Mutations in a nanobody designed against Immunity protein 51

The starting design is a 124-residue nanobody (VHH), modelled against Immunity protein 51 from Actinomycetes. All structures and outcomes here come from computation, with no laboratory measurement behind them. Residues are numbered sequentially along each chain, not by an antibody scheme.

Target: MPFLVVERDQFVARFPASPADDLEQLEDQDFYVTLTGGPTYYATVMTLGAIDAALRRWAVTGEAAGGRYFFTTDLVITPRPGLTAMIDAIEGLVREGEIGGACQVIPDPT

Starting design: QVQLQESGGGLVQAGGSLRLSCAASGRTSDIRLMGWFRQAPGKEREFVAAVGRIRDKAYYADSVKGRFTISRDNAKNTVFLQMNSLKPEDTAVYYCAGQAEIYNLFDPNYYAYWGKGTQVTVSS

This is the structural model for those sequences.
């Protein structure tokens, strides 16, 4: 499985997927975001729907105190599914200087 | 301490199926993602598939997509790899692995926890 790449003026986003995947139906996706001339950040990008599905499942399984909370590090939430919405959210975080506070720095995955 | 234990390997004819299991024990809350790597003789260990411990997102190497399915049973801290339509090229030692932090799915150096491996042999 290769990394797919989306390039923008201020960053390159890499994410594990195949071109055959339905990228506009993504609801839960890991991204590696490299700032131009800067570090690489890790982001977990999820829709509200994906989070809700996890909470409902945990209510049955007993995980997360029976679904009483959702938590993961480096979380970015989008209102809509799909690669376009997820990249727009990442771009907003980068342009507004928030990515360093929201996401942790990691080694470059390449 | 985390321990990973594989089972389900064996000999199978091309076109056949096998199901691998990986049971995690110990401080399993330290694992954010579990997956499978494989290593054929004389080759580098390569990524096969991974799934998040909490999230439903699964990832597959292109060489196995459509043939292999990763799944989990969180109540038993167990991850499964269903391998269908096996080919001689799938012959390898299959290792269960776990990441504490999700840094690079494809790089074995970012996986902190490893099983001992289970042999899968696909005869023609």
């Amino acid at each position: 499985m290769p990394f797919l790449v989306v390039e923008r003026d201020q960053f390159v986003a890499r994410f594990p997927a195949s071109p055959a995947d339905d990228l506009e139906q993504l609801e839960d996706q890991d991204f590696y975001v490299t700032l131009t001339g800067g570090p690489t950040y890790y982001a977990t990008v999820m829709t509200l729907g994906a989070i809700d599905a996890a909470l409902r499942r945990w209510a049955v399984t007993g995980e997360a105190a029976g679904g009483r909370y959702f938590f993961t590090t480096d979380l970015v939430i989008t209102p809509r599914p799909g690669l376009t919405a997820m990249i727009d959210a990442i771009e907003g975080l980068v342009r507004e200087g928030e990515i360093g506070g929201a996401c942790q720095v990691i080694p470059d995955p390449t | 301490q985390v321990q990973l234990q594989e089972s389900g390997g064996g000999l199978v004819q091309a076109g056949g199926s096998l199901r691998l299991s990986c049971a995690a024990s110990g401080r399993t809350s330290d694992i954010r993602l579990m997956g499978w790597f494989r290593q054929a003789p004389g080759k580098e260990r390569e990524f096969v598939a991974a799934v998040g411990r909490i999230r439903d997102k699964a990832y597959y190497a292109d060489s196995v997509k459509g043939r292999f399915t990763i799944s989990r049973d969180n109540a038993k801290n167990t991850v499964f790899l269903q391998m269908n339509s096996l080919k001689p090229e799938d012959t390898a030692v299959y290792y269960c692995a776990g990441q504490a932090e999700i840094y690079n799915l494809f790089d074995p150096n970012y996986y902190a926890y490893w099983g001992k491996g289970t042999q899968v042999t696909v005869s023609s």

The binder's CDR2 lies across the target's strands, where R55 forms salt bridges with target D28 and D30, and Y59 hydrogen-bonds to target Q29 and D30. Binder I54 and D56 meet a target helix at W58 and R57. In CDR1, R32 hydrogen-bonds to target T72 and T73. CDR3 rests on target Y32, Y42, P16 and both ends of the chain. Each variant is made from the working design, the best so far, and compared with it. All mutations are in the binder.

1. Computed against the starting design, Y59L/Y103W is strongly negative for binding. Leucine lacks the hydroxyl that Y59 offers target Q29 and D30, and tryptophan adds bulk where binder Y103 lies against target Y32 and I106. The variant has no reliable pose, and either mutation could be responsible. Neither is kept.

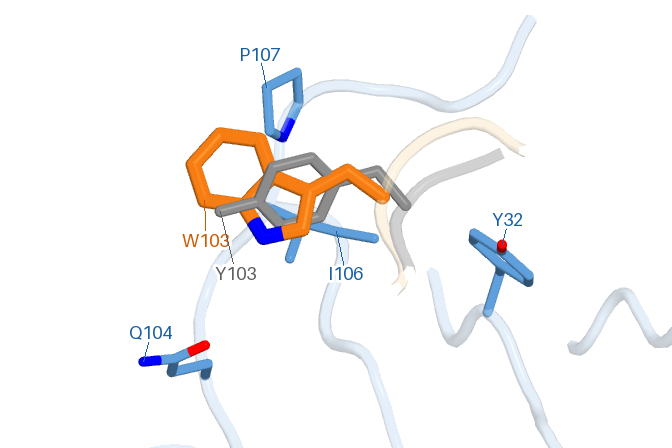
Y103W beside target Y32, Q104, I106 and P107, with the old side chain in gray, the new one in orange and target residues in blue. In every panel, a dashed line is a polar contact in that particular model; a bond that most other predictions lack is treated as absent in the text.

2. Carrying R55S, the binder is predicted to attach far less firmly. R55 pairs with target D28 and D30 while packing against target T44 and M46, and without it the model cannot place the binder with confidence. Serine is probably too short to reach the acids or cover the strand surface. R55 stays.

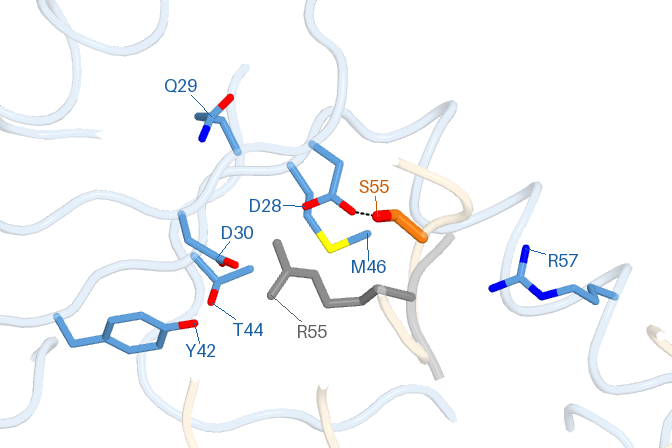
R55S among target D28, D30, T44 and M46.

3. With Q99M/I102M, the binder is modelled to hold the target more firmly. Position 99 in CDR3 makes no lasting contact before or after, and M102 rests on target Y42 as isoleucine did. Elsewhere, binder R32 gains a salt bridge to target D74. The effect may be indirect and cannot be assigned to either mutation. This variant becomes the working design.

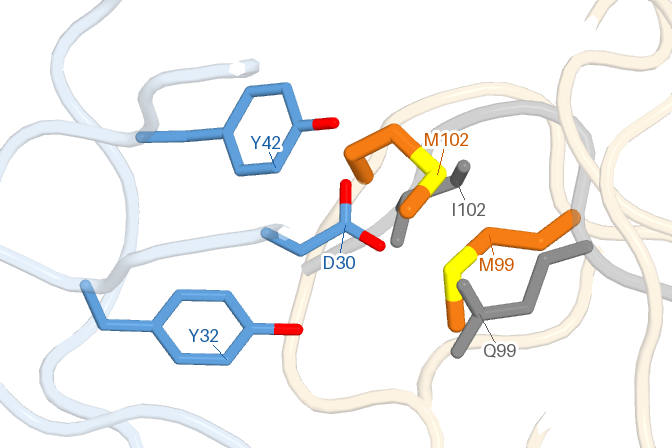
I102M and Q99M, with target D30, Y32 and Y42.

4. The D56Y/Y59V variant is predicted to bind far less tightly than the working design. It removes the charge with which binder D56 pairs with target R57, along with the ring and hydroxyl that Y59 sets against target P16 and D30. No dependable pose emerges. Either loss is a plausible cause, and both mutations are dropped.

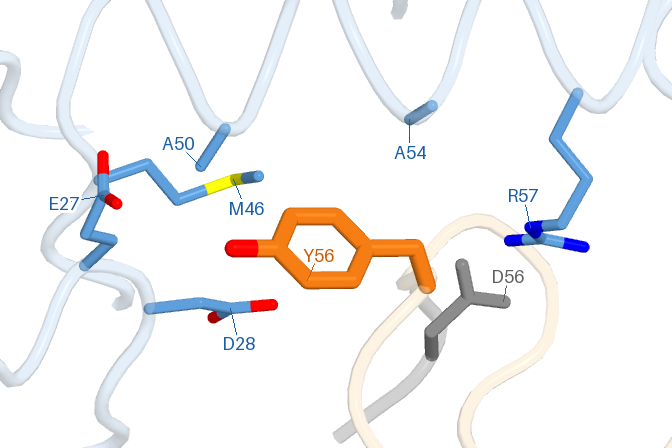
D56Y near target D28, M46, A54 and R57.

5. In the computed comparison, R53F/I54L is about neutral for binding. R53 only grazes target E63, and phenylalanine finds no steady partner. Where I54 packs against target W58, leucine brushes W58, A64, F70 and F71. Binder R55 loses contact with target M46. This edge of CDR2 appears tolerant, and the working design is unchanged.

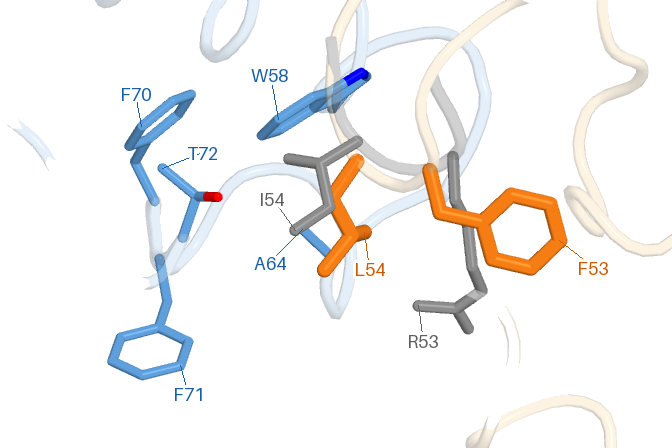
I54L and R53F, with target W58, A64, F70, F71 and T72.

6. Carrying R53L/R55P/M102A, the binder is expected to attach much more weakly. No trustworthy pose is found. Proline cannot reproduce the bonds from R55 to target D28, D30 and Y42, and it constrains the backbone, while alanine offers target Y42 little to pack against. Given variant 2, the loss of R55 is the likeliest cause, though it is not isolated here. The variant is discarded.

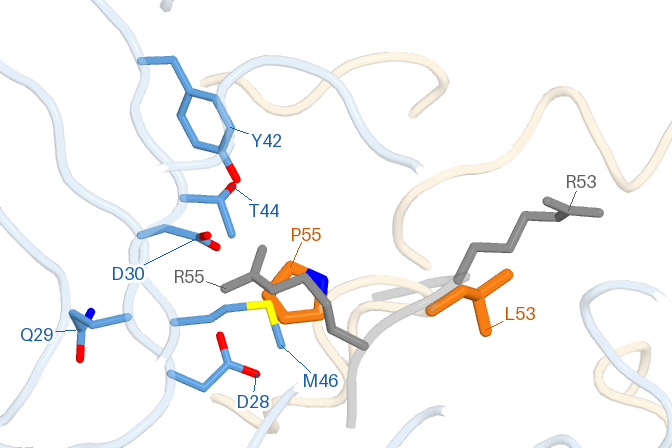
R55P and R53L, with target D28, D30, Y42, T44 and M46.

7. With E101H/N104L, the binder is predicted to hold the target about as firmly. In CDR3, E101 has only a glancing contact with target Q104, and histidine has no stable one. L104 gives up the asparagine's contact with target F3 and its hydrogen bond to the target P109 backbone, packing instead on target Y32 and P109. Binder R55 gains a hydrogen bond to target T44, while R32 loses its salt bridge to target D74. These changes may offset one another, and neither mutation is adopted.

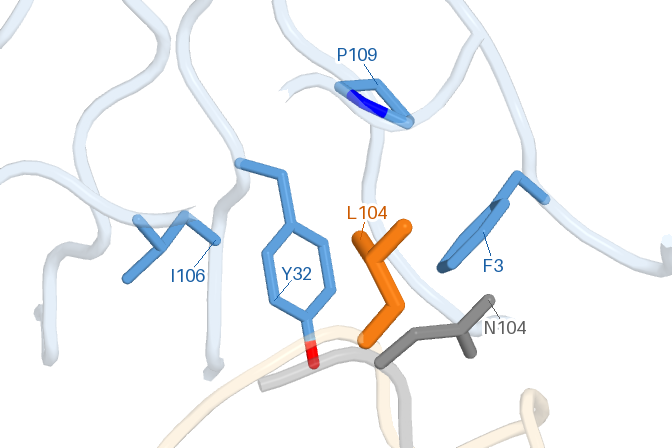
N104L among target F3, Y32, I106 and P109.

8. The complex with the R32Y variant is predicted to be less tight. Arginine hydrogen-bonds to target T72 and T73 and pairs with D74, whereas tyrosine leaves that loop and hydrogen-bonds to target Y42. A new contact between binder M102 and target D30 does not compensate. The polar, acidic loop seems to prefer a long, positive side chain, so R32 stays.

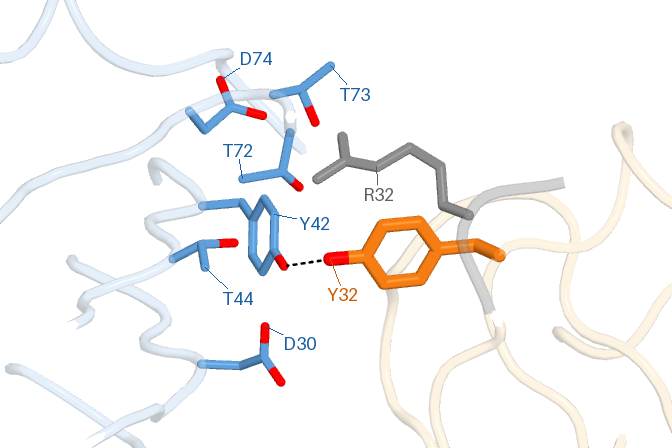
R32Y near target Y42, T72, T73 and D74.

9. Computed against the working design, R32S/R55Y/E101N is heavily unfavorable for binding. The model reaches no confident placement. The variant removes the arginines that engage target D74 on one side and D28 and D30 on the other, which probably matters more than changing the lightly engaged binder E101. Nothing is carried forward.

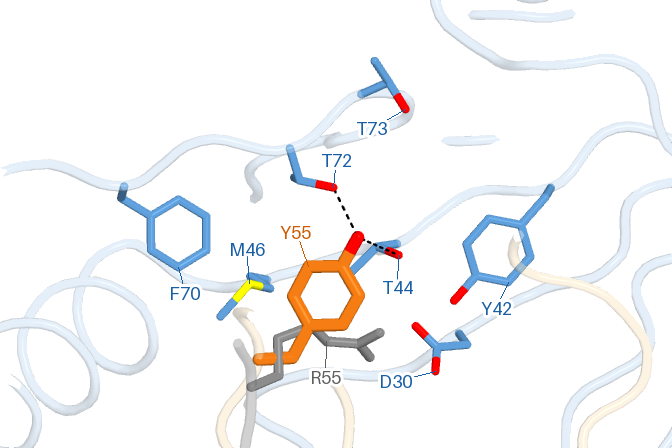
R55Y near target D30, Y42, T44, M46 and F70.

10. Carrying I54D/Y59W, the binder is predicted to attach less firmly. D54 only skims target W58, F70 and F71, an aromatic patch poorly suited to a charge. W59 still packs on target P16 and D30 but loses the hydrogen bonds to D30. Binder D56 gains contact with target W58 yet comes near the like-charged E63. Binder R32 loses its bridge to target D74, and R55 its contacts with target Y42 and M46. Either mutation may contribute, and neither is kept.

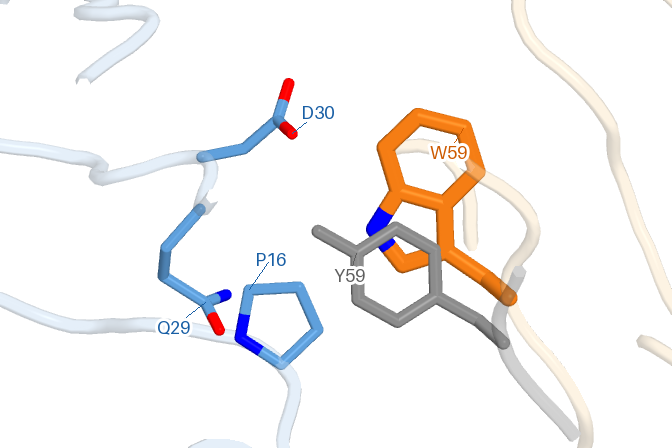
Y59W beside target P16, Q29 and D30.

11. With R53Y, the modelled hold on the target is essentially the same. The faint contact with target E63 disappears, and binder R55 no longer packs on target M46. As in variant 5, position 53 appears to contribute little. The working design stands.

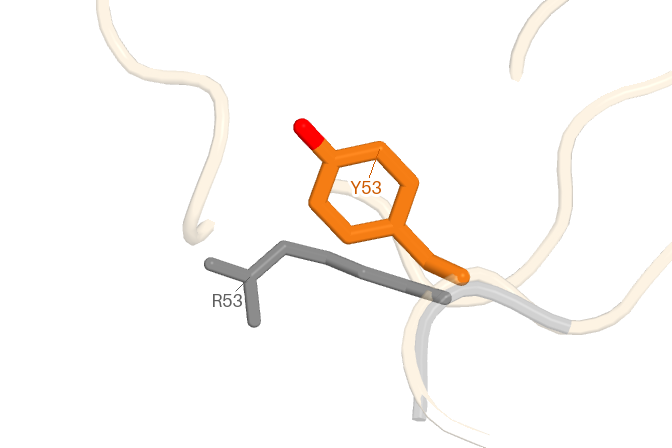
R53Y, with no target residue close enough to be drawn.

12. The R55H/M102I/Y103G variant is predicted to bind more tightly than the working design. H55 replaces the salt bridges to target D28 and D30 with hydrogen bonds, loses the bond to target Y42, and still covers T44 and M46. I102, the original residue, packs on target I106 as well as Y42. G103 gives up packing on target I106 and P107 but keeps its backbone hydrogen bond to target Y32, and the backbone of binder L105 now bonds to Y32 too. All three mutations enter the working design, with their separate shares unresolved.

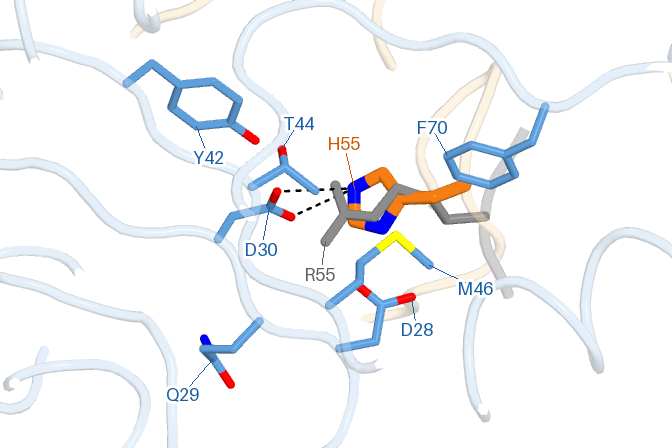
R55H among target D28, D30, Y42, T44, M46 and F70.

13. The reversion G103Y is computed to be strongly negative for binding. Tyrosine keeps the backbone bond to target Y32 and packs on target P107, but its neighbors shift. Binder I102 trades target I106 for Y32, L105 loses its backbone bond to target Y32, and Y110 loses target P107. Glycine probably lets CDR3 settle closer, at least alongside H55 and I102, since earlier designs accommodate tyrosine. G103 stays.

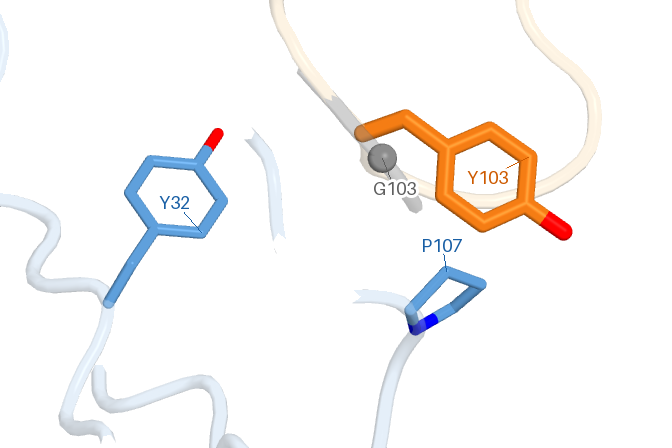
G103Y beside target Y32 and P107.

14. Carrying I54Y, the binder is predicted to attach more firmly. In the working design I54 packs on target T72, and tyrosine does the same. Binder H55 gains packing on target F70, and D56 gains packing and a hydrogen bond with target W58, while framework N74 loses its bond to target E63. The larger residue may help by seating the rest of CDR2 better. I54Y is carried forward.

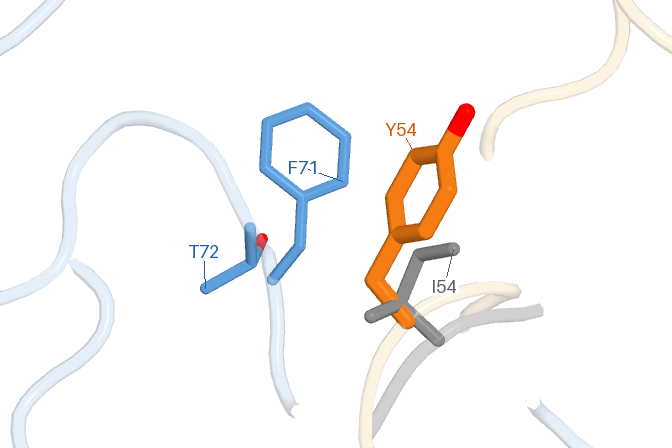
I54Y beside target F71 and T72.

15. With G52V, the binder is expected to hold the target just about as firmly. Glycine at this CDR2 position has no steady contact, and valine lightly touches target D30 and Y42. Binder D56 stops packing on target W58, while framework R72 is no longer near the like-charged target R57. Valine seems to fit without net benefit and is not adopted.

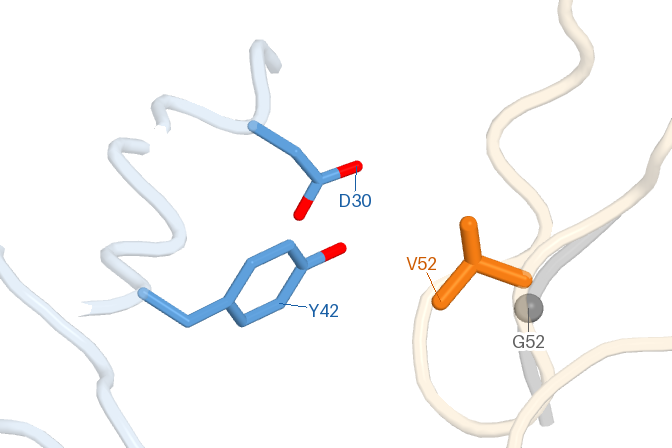
G52V near target D30 and Y42.

16. The complex with the A112D variant is predicted to be about as tight as before. Neither residue at this CDR3 position makes a lasting target contact, so the added charge presumably has nothing to act on. The working design keeps A112.

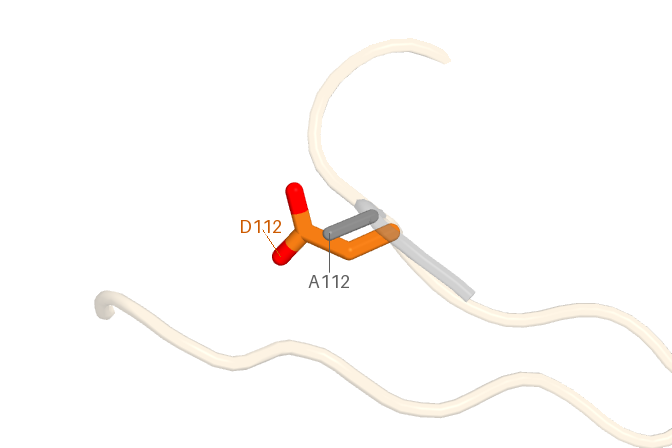
A112D, with no target residue near enough to show.

17. In the computed comparison, R32Y/H55K/E101N is sharply negative for binding. The binder adopts a different pose. Its residue 32 leaves target T73, D74 and Q104 for target Y32 and the stretch from I106 to P109. K55 packs on target Y42, T44 and T72 without the histidine's hydrogen bonds to D28 and D30. Binder position 101 remains out of contact. R32Y is already unfavorable alone in variant 8, so lysine's share is uncertain. The variant is set aside.

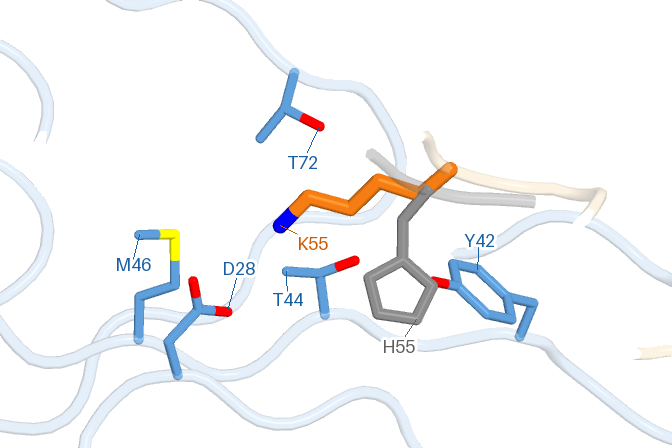
H55K with target D28, Y42, T44, M46 and T72, the earlier binder superimposed on the variant's pose.

18. Carrying Y54R/I102L/Y110R, the binder is predicted to attach with roughly equal firmness. R54 packs on target F71 as well as T72, L102 keeps target Y42 but loses I106, and R110 rests on target P107 as tyrosine did. Binder R32 loses its hydrogen bond to target Q104. Arginine's long side chain can apparently supply packing in place of a ring at these sites. The working design is retained.

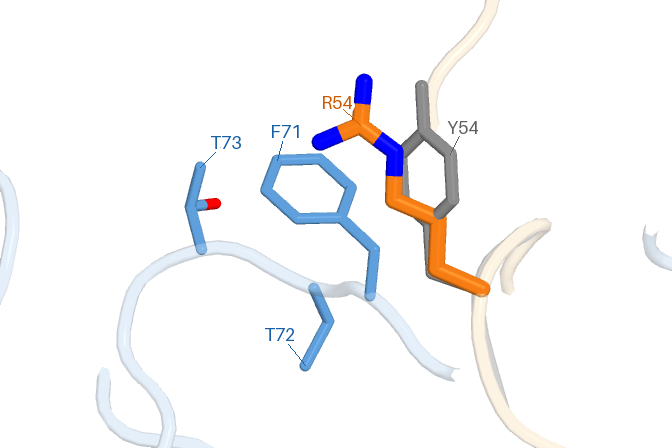
Y54R beside target F71, T72 and T73.

19. With R32Y/H55K/A100V, the binder is modelled to hold the target far less firmly. The pose again differs. The binder's new tyrosine packs on target Y32, and K55 leaves target D28 and D30 to contact Y42, T44, T72, T73 and D74, taking over the salt bridge that R32 made. Binder position 100 has no steady contact either way. The mutations shared with variant 17 are the probable cause, and the variant is not kept.

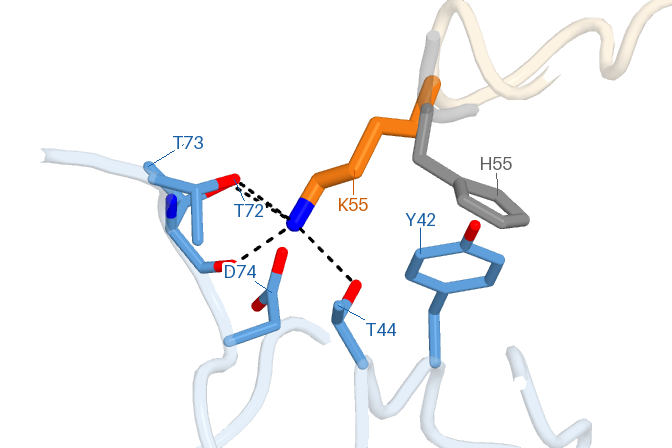
H55K with target Y42, T44, T72, T73 and D74, the earlier binder overlaid on the variant's pose.

The best design overall is variant 14, which differs from the start by I54Y/R55H/Q99M/Y103G. Its interface is modelled with confidence, and its predicted binding is far better than that of the starting design.

Final design: QVQLQESGGGLVQAGGSLRLSCAASGRTSDIRLMGWFRQAPGKEREFVAAVGRYHDKAYYADSVKGRFTISRDNAKNTVFLQMNSLKPEDTAVYYCAGMAEIGNLFDPNYYAYWGKGTQVTVSS

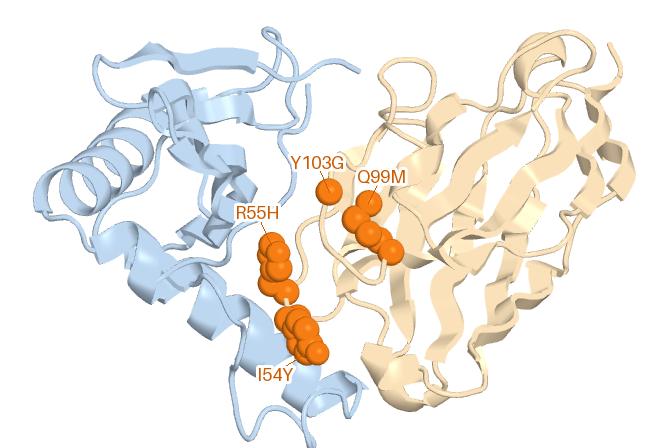
The final complex, with the target in pale blue, the binder in pale orange and side chains that differ from the start as orange spheres.

The predictions favor a binder that engages the target's acidic residues from both CDR1 and CDR2. Target D28 and D30 call for a hydrogen-bond donor at binder position 55 that also covers target T44 and M46, with arginine or histidine serving. The target loop around T73 and D74 favors arginine at binder position 32. Binder Y59 on target P16 and D30, and D56 against target R57 and W58, appear worth preserving, although neither is mutated alone. At binder position 54, tyrosine is favored over isoleucine, and arginine appears tolerated.

In CDR3, the predictions favor an aliphatic residue at 102 against target Y42 and, alongside H55 and I102, glycine at 103, with the loop backbone bonding to target Y32. Binder L105 and F106 cover target P16 and the N-terminus, but alternatives are untested. M99 makes no steady contact and its contribution is unresolved, while changes at binder positions 52, 53 and 112 make little predicted difference. The changes to avoid are serine at 55, tyrosine at 32 and a return to tyrosine at 103 in the final setting. Proline, tyrosine or lysine at 55, aspartate at 54, and replacements of D56 or Y59 are also suspect, on the weaker evidence of combined mutations.